# Design review: an antibody Fv against the Streptomyces enediyne antibiotic chromoprotein

Target chromoprotein: MRISTRLRPLAGAATVAVAALTLAVSGTSPALAAAPAVTVTPATNLTDGADITVSVSGFGAGEQIYAAQCAEISAGDVVCNLPDALNLVADASGNASGETWARRSFEGTAPSGESVTVDCTTVSGGCFFGAGSPENPGTSTPISFQ

Starting Fv, numbered sequentially along each chain: VH: EVQLVESGGGLIQPGGSLRLSCAASGFTFSDYAMSWVRQAPGKGLEWVSVIAILNFTYYADSVKGRFTISRDNSKNTLYLQMSSLRAEDTAVYYCARDGISYEDYWGQGTMVTVSS VL: DIQMTQSPFTLSASVGDRVTITCRASQSVNNYLNWYQQKPGKAPKLLIYAASSLGSGVPSRFSGSESGTDFTLTISSLQPEDFATYYCQQQNDFPRTFGQGTKVEIK

Structure prediction before any mutation:
Amino acid sequence: MRISTRLRPLAGAATVAVAALTLAVSGTSPALAAAPAVTVTPATNLTDGADITVSVSGFGAGEQIYAAQCAEISAGDVVCNLPDALNLVADASGNASGETWARRSFEGTAPSGESVTVDCTTVSGGCFFGAGSPENPGTSTPISFQ
Amino acid sequence: EVQLVESGGGLIQPGGSLRLSCAASGFTFSDYAMSWVRQAPGKGLEWVSVIAILNFTYYADSVKGRFTISRDNSKNTLYLQMSSLRAEDTAVYYCARDGISYEDYWGQGTMVTVSS
Amino acid sequence: DIQMTQSPFTLSASVGDRVTITCRASQSVNNYLNWYQQKPGKAPKLLIYAASSLGSGVPSRFSGSESGTDFTLTISSLQPEDFATYYCQQQNDFPRTFGQGTKVEIK
């Protein structure tokens, strides 16, 4: 079942902190590379805890990619469900996929120690899956719940 | 103690380029979204840009296409690459650490003057 | 853009006075409204976030409140260190916007 095959990164900002290496990209990207993208299947009419497949494309071969369900709490204030996040490695074609769960509600912890409860049915703009790497800006795709 | 120290400001001609840096210490830098906010002399505060979790980046319309926010978490440093500078970009530039929906710590600022 | 209109632009007060500064948003910002204090030559300092929550280390004489799109910063008993410029800021919608500031001066 999907639980036994899922890639589950260790909880904590350290997994997201690998995005710190995105600043090491000295502005040199392959001019011919496809833009990074993420897709989720299924993406709509989700129930809480629904099994989903997350697919990424347009990354560099061998690149480490972190993918997570997120919400924008307010302008530019993105929080993510890190316990269910995926740590993916792009293949030679710049693609990767993994399975995880979609959550109607999740807890994001602020760096100040505060927790923010996200309800994907009420948060402005809904929830989305984001995918980022040290070398690429984040990309996203919306998801929606019943 | 949280510290943010901006550098790289100076005098530049219109159309020029400049890179600002913000050195961070006293917290796990990679855990936080980071922002740039500017203040023209004698004027109020203006948001410029933010870099969020998973490297999502956002810009004020006035700088979009000219400014690029980035970070190097291995050096605990936030950057603002500015190009095609204009006189209206003249300001003190602050870096700030984002909490959820607010900026809880600010650097001292670095002055950028764009003048012929 | 959401405009943040502060009132008054300048305020003269004495130590011990109750000071009230208002900020009106041009549309709903929910409770994503913050207050910052700035002294000359210094960076802004967070006072209030989420309309009414005190920032870390902020004295309890500062408080924030909201009614619809009207927000208020109150200093219950003004202290000498409170003479500064105060900014409200909304972070609900892009662009994040600040009010024009309220300078609190010694009478």

All structures and binding effects described here are computed, not measured.

## Mutant 1

With heavy-chain S30F and N55D and light-chain F94I, the Fv is predicted to bind far worse than its parent, the starting design. Heavy-chain N55 rests on target P137 and makes a backbone hydrogen bond with G138; in the shifted pose, D55 only skims that loop. Heavy-chain F30 gains just a glancing contact with target Y66, while light-chain I94 keeps target A75 but loses G76.

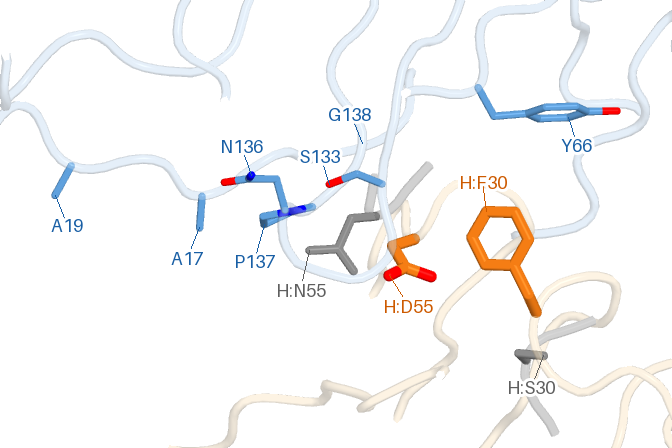
Heavy-chain N55D and S30F near target Y66, P137 and G138, with old side chains gray, new ones orange and target residues blue. In every panel, a dashed line is a polar contact in that particular model; the text goes by what most predictions agree on, which may be fewer bonds.

## Mutant 2

With heavy-chain T57Q and G99Y and light-chain F94L, predicted binding comes out stronger than for the parent. Heavy-chain Q57 gains packing against target P137. Where heavy-chain G99 only grazes target D77, tyrosine has the reach to hydrogen-bond to target E114, replacing heavy-chain Y102 in that role. Light-chain L94 holds target A75 but not G76.

As the pose shifts, heavy-chain L54, N55 and Y58 gain contacts with target C80, N136 and V78, respectively, so some benefit may come from a better-seated CDR-H2. This mutant becomes the parent.

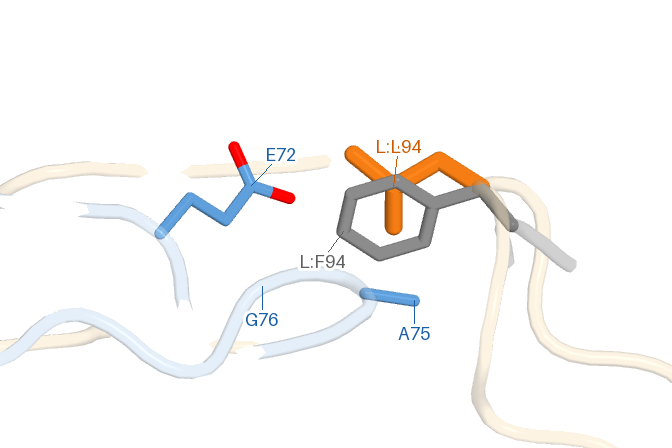
Light-chain F94L beside target E72, A75 and G76.

## Mutant 3

The predicted effect of heavy-chain D31E, R97F and Y102T, judged against the parent, is a large reduction in binding. In the parent, D31 lies against target P111, while R97 and Y102 have no lasting target contact. Those two may support the shape of CDR-H3, but the mutant yields no reliable pose to test that idea.

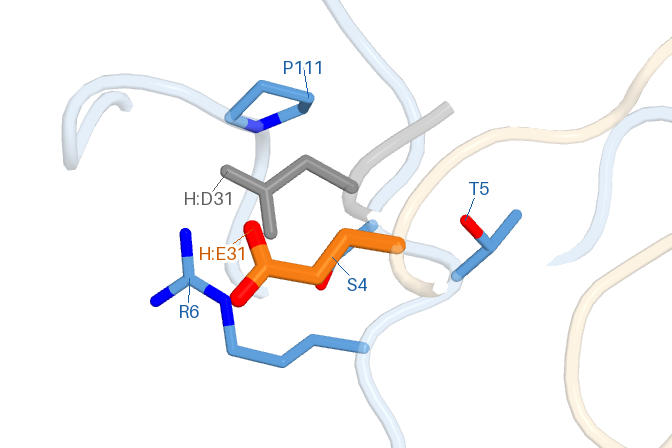
Heavy-chain D31E, overlaid on the parent's pose, near target R6 and P111.

## Mutant 4

The mutant with heavy-chain I53L, D98T and S101R is modelled to bind far worse than the parent. The parent's I53 sits on target V78 and C80, and its S101 backbone hydrogen-bonds to target D77. Replacing D98 removes a negative charge near that same aspartate, which looks helpful on paper. With no dependable pose, the loss cannot be traced to one change.

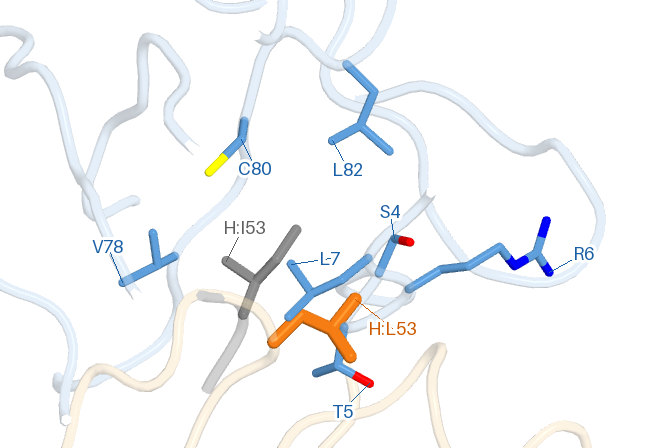
Heavy-chain I53L, overlaid on the parent's pose, near target V78, C80 and L82.

## Mutant 5

With heavy-chain N55S and D98Q and light-chain N92Y, computed binding is much weaker than the parent's. The parent's heavy-chain N55 hydrogen-bonds to the backbone of target S133 and N136, which serine may be too short to reach. Light-chain N92 only brushes target S74 and A75, and tyrosine adds considerable bulk there. The mutant's placement is uncertain, so neither explanation is confirmed.

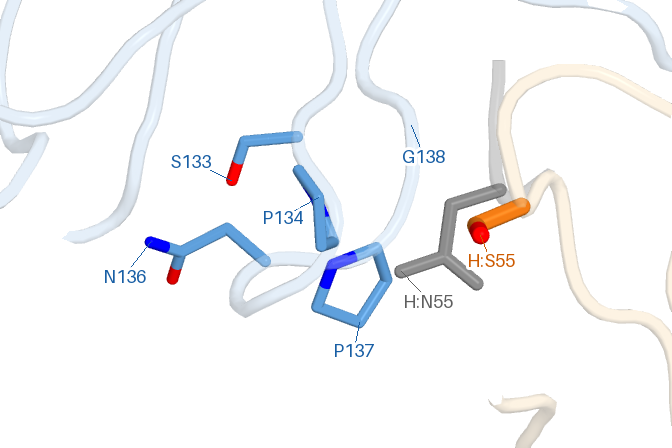
Heavy-chain N55S, overlaid on the parent's pose, near target S133, N136 and G138.

## Mutant 6

The expected effect of heavy-chain S30G and L54R with light-chain R96K is a steep drop from the parent's binding. No convincing pose emerges. Heavy-chain L54 normally nestles against target Y66, C80 and G130, a largely nonpolar patch that probably suits arginine poorly. Light-chain K96 keeps the charge that pairs with target D77 but may not reproduce arginine's bond to the target A75 backbone.

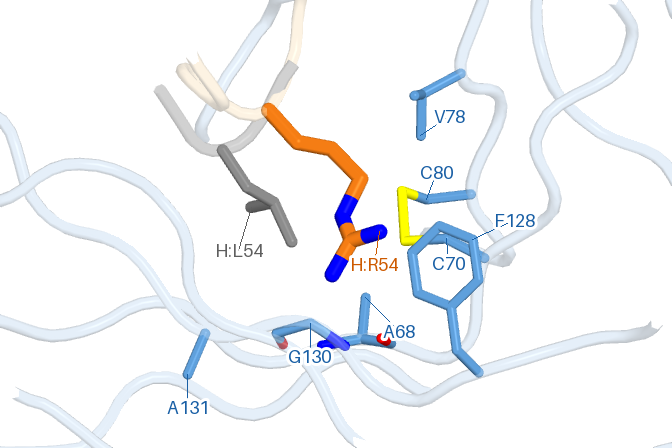
Heavy-chain L54R, overlaid on the parent's pose, near target C80, F128 and G130.

## Mutant 7

Carrying heavy-chain D31Y, I53L and D98N, the Fv is predicted to bind far worse than the parent. Y31 preserves the contact with target P111, and N98 removes the like charge near target D77 while scarcely touching it. L53 keeps target C80 but loses V78, suggesting that isoleucine's branching fits better. These modest differences do not fully explain so large a loss.

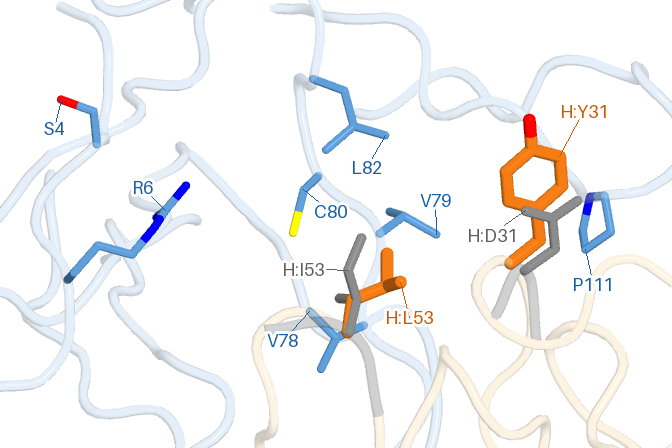
Heavy-chain I53L and D31Y with target V78, C80 and P111.

## Mutant 8

With heavy-chain S30N and light-chain Q91G and L94V, modelled binding comes out far weaker than for the parent. Light-chain G91 retains the backbone bond to target A75 but lacks the amide that bonds to target D77, a plausible cause. Light-chain V94 still meets target A75, and heavy-chain position 30 stays out of contact. The pose shifts, and a new bond from heavy-chain S101 to the target A75 backbone does not compensate.

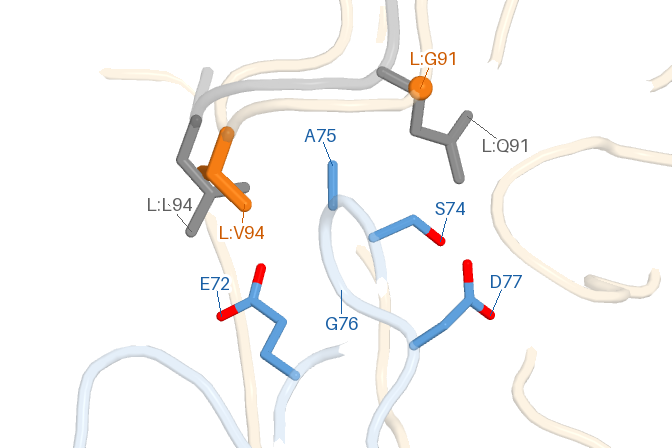
Light-chain Q91G and L94V with target A75, G76 and D77.

## Mutant 9

Judged against the parent, heavy-chain L54M, F56Y and R97N sharply reduce predicted binding. The parent's L54 and F56 together cover a patch including target Y66, V78, C80, F128 and G130. A flexible methionine or an added hydroxyl could disturb that fit, and R97N could act indirectly, but there is no trustworthy pose to decide.

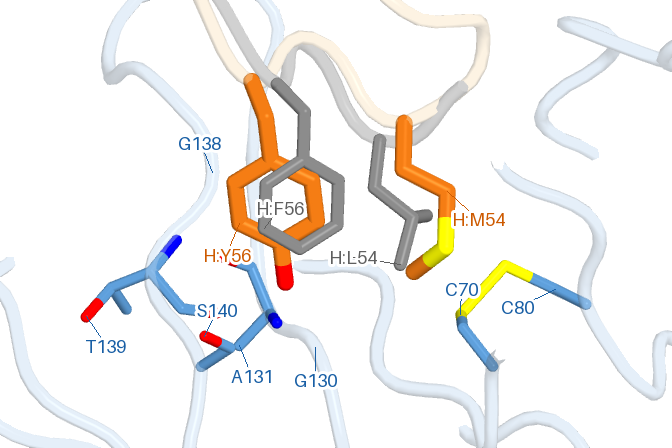
Heavy-chain L54M and F56Y, overlaid on the parent's pose, near target C80, G130 and S140.

## Mutant 10

The heavy-chain D31Q, I53H and Y99H mutant is computed to bind much worse than the parent. The Fv moves: position 31 trades target P111 for L88, and position 53 trades target V78 and C80 for N87. Heavy-chain H99 loses the bond to target E114, and light-chain Y32 and Q91 lose theirs to target I73 and D77. The disruption thus spreads well beyond the changed residues.

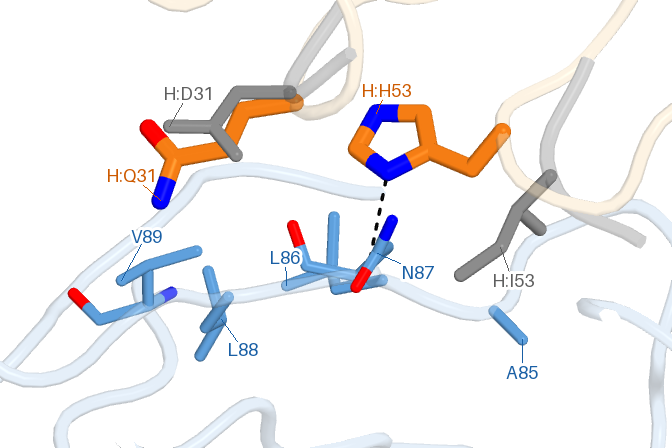
Heavy-chain I53H and D31Q near target N87 and L88, with the parent overlaid on the new pose.

## Mutant 11

With heavy-chain D31L, Y58F and R97L, expected binding falls far below the parent's. In the parent, D31 contacts target P111, Y58 contacts target G76 and V78, and R97 has no stable target partner. All three changes remove polar groups, but without a credible pose the contacts cannot explain the result.

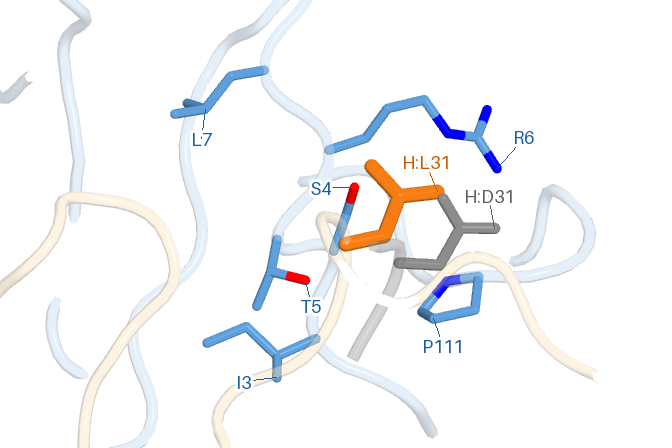
Heavy-chain D31L, overlaid on the parent's pose, near target R6 and P111.

## Mutant 12

The predicted effect of heavy-chain S101R with light-chain N92D and D93E is an improvement on the parent's binding. Heavy-chain R101 keeps serine's backbone bond to target D77 and adds packing and hydrogen bonds with target I73 and S74. A long side chain tipped with hydrogen-bond donors appears to suit this stretch. Light-chain D92 gains a backbone bond to target A75, while E93 remains peripheral.

The pose shifts, bringing heavy-chain Y99 onto target P111 and light-chain L94 onto target G76, although heavy-chain I100 and light-chain Y32 lose contacts with target I73. S101R also appears in the unfavorable mutant 4, so it does not guarantee a gain. All three changes carry forward into the new parent.

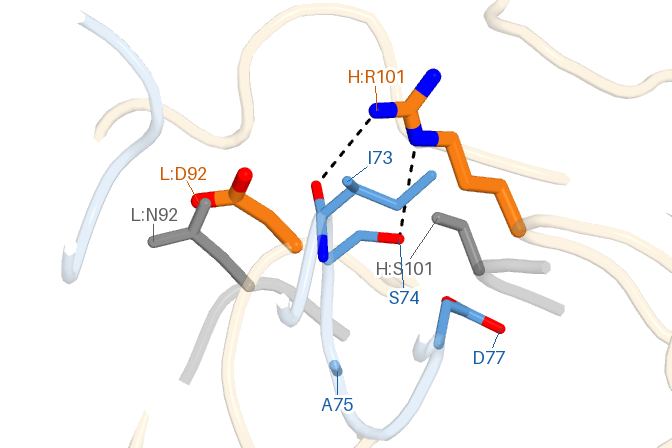
Heavy-chain S101R and light-chain N92D with target I73, S74, A75 and D77.

## Mutant 13

With heavy-chain Y32R, Y59D and R101E, the Fv is modelled to bind far worse than the parent. E101 loses arginine's contacts with target I73, S74 and D77, perhaps repelled by that aspartate. R32 gives up target P111 and S112, and position 59 remains off the interface. In the altered pose, heavy-chain Y99 also loses its hydrogen bonds to target P111 and E114.

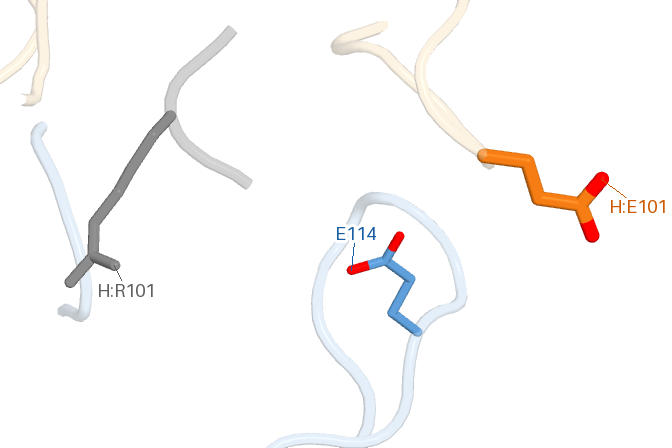
Heavy-chain R101E near target E114, with the parent overlaid on the new pose.

## Mutant 14

With heavy-chain I51L and Y58E and light-chain Q91Y, predicted binding comes out much weaker than for the parent. Heavy-chain I51 has no persistent target contact, but Y58E puts a charge where a ring covers target G76 and V78. Light-chain Q91Y removes the amide that bonds to target D77. Either could matter, though the pose is unresolved.

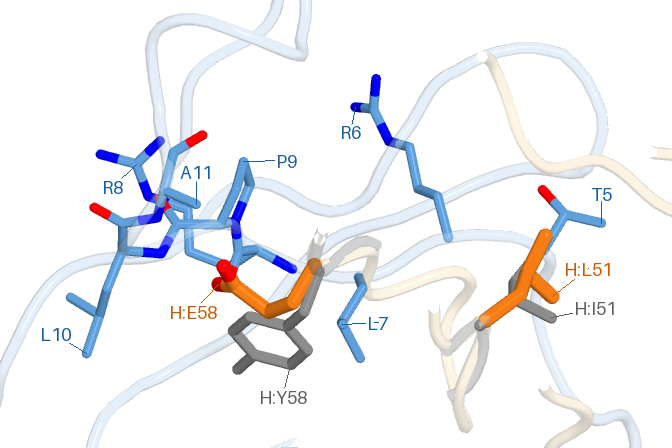
Heavy-chain Y58E and I51L, overlaid on the parent's pose, near target T5 through A11.

## Mutant 15

Relative to the parent, heavy-chain I51V, I53L and L54H bring a large reduction in computed binding. I53 and L54 normally share target C80, with I53 also on target V78 and L54 on target Y66 and G130. Reshaping one and making the other polar may spoil this hydrophobic fit, but no reliable pose shows how.

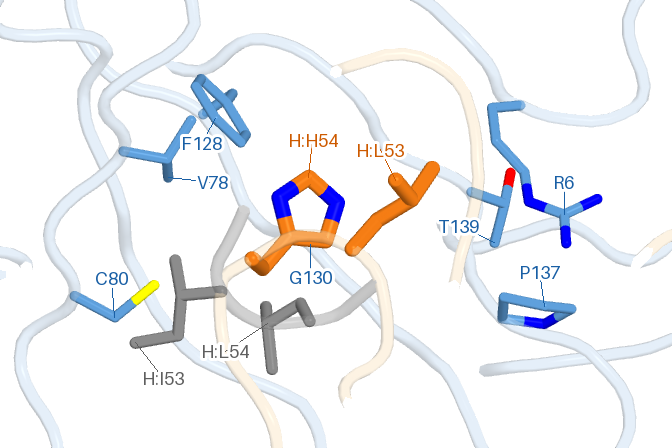
Heavy-chain L54H and I53L with target V78, C80 and G130.

## Mutant 16

The mutant with heavy-chain Y58F and Y99W and light-chain Q91N is predicted to bind far worse than the parent. Heavy-chain W99 lacks the hydroxyl that probably bonds to target E114, and the shorter light-chain N91 may miss target D77. Heavy-chain F58 retains a ring for target G76 and V78. The pose is uncertain, so these readings are tentative.

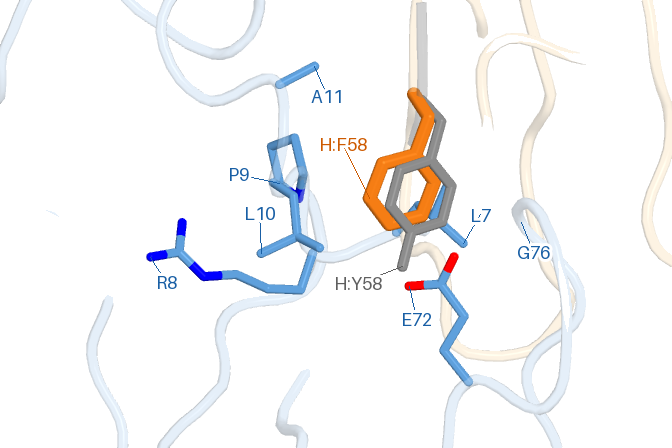
Heavy-chain Y58F, overlaid on the parent's pose, near target E72 and G76.

## Mutant 17

With heavy-chain I53S, Q57L and I100L, modelled binding is far weaker than the parent's. In the parent, these positions lie against target V78 and C80, P137, and A110 and P111, respectively. Serine offers much less nonpolar surface and the leucines alter shape, but no settled pose separates their effects.

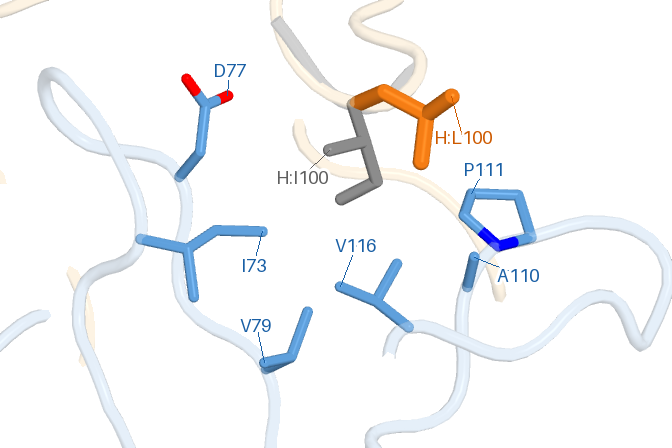
Heavy-chain I100L, overlaid on the parent's pose, near target I73, A110 and P111.

## What this target wants

The best design is mutant 12, predicted to bind far better than the start and with a confidently modelled interface. It carries heavy-chain T57Q, G99Y and S101R and light-chain N92D, D93E and F94L.

Final sequence: VH: EVQLVESGGGLIQPGGSLRLSCAASGFTFSDYAMSWVRQAPGKGLEWVSVIAILNFQYYADSVKGRFTISRDNSKNTLYLQMSSLRAEDTAVYYCARDYIRYEDYWGQGTMVTVSS VL: DIQMTQSPFTLSASVGDRVTITCRASQSVNNYLNWYQQKPGKAPKLLIYAASSLGSGVPSRFSGSESGTDFTLTISSLQPEDFATYYCQQQDELPRTFGQGTKVEIK

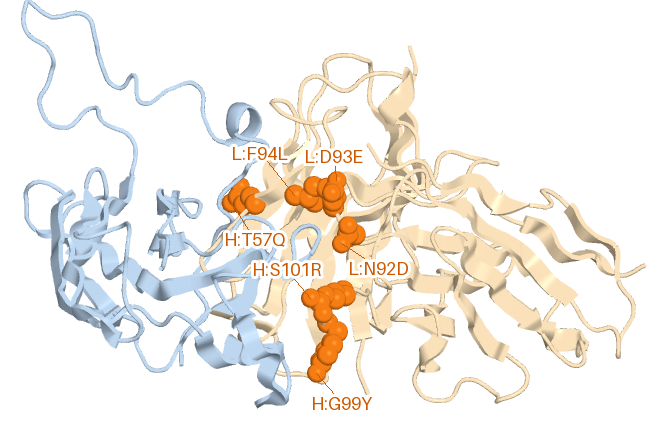
The final complex, with the target pale blue, the binder pale orange and side chains that differ from the start as orange spheres.

The predictions favor hydrophobic and aromatic heavy-chain residues (I53, L54, F56 and Y58) over the target strands around V78, C80 and G130. Beside them, the amides of heavy-chain N55 and Q57 engage the target loop around P137. Heavy-chain Y32, Y99 and I100 gather around target P111, with the tyrosines hydrogen-bonding to target S112 and E114.

Along target I73 to D77, the models favor hydrogen-bond donors and positive charge from heavy-chain R101 and light-chain Q91 and R96, supported by the backbone of light-chain D92 and packing from L94.

The predictions disfavor combinations that put polar residues at heavy-chain 53 or 54, place acids at heavy-chain 55, 58 or 101, or replace heavy-chain D31, heavy-chain R97 or light-chain Q91. Even the conservative heavy-chain I53L, and neutralizing heavy-chain D98 beside target D77, appear only in mutants predicted to bind far worse. Because no change is tested alone, these preferences are inferred from combinations.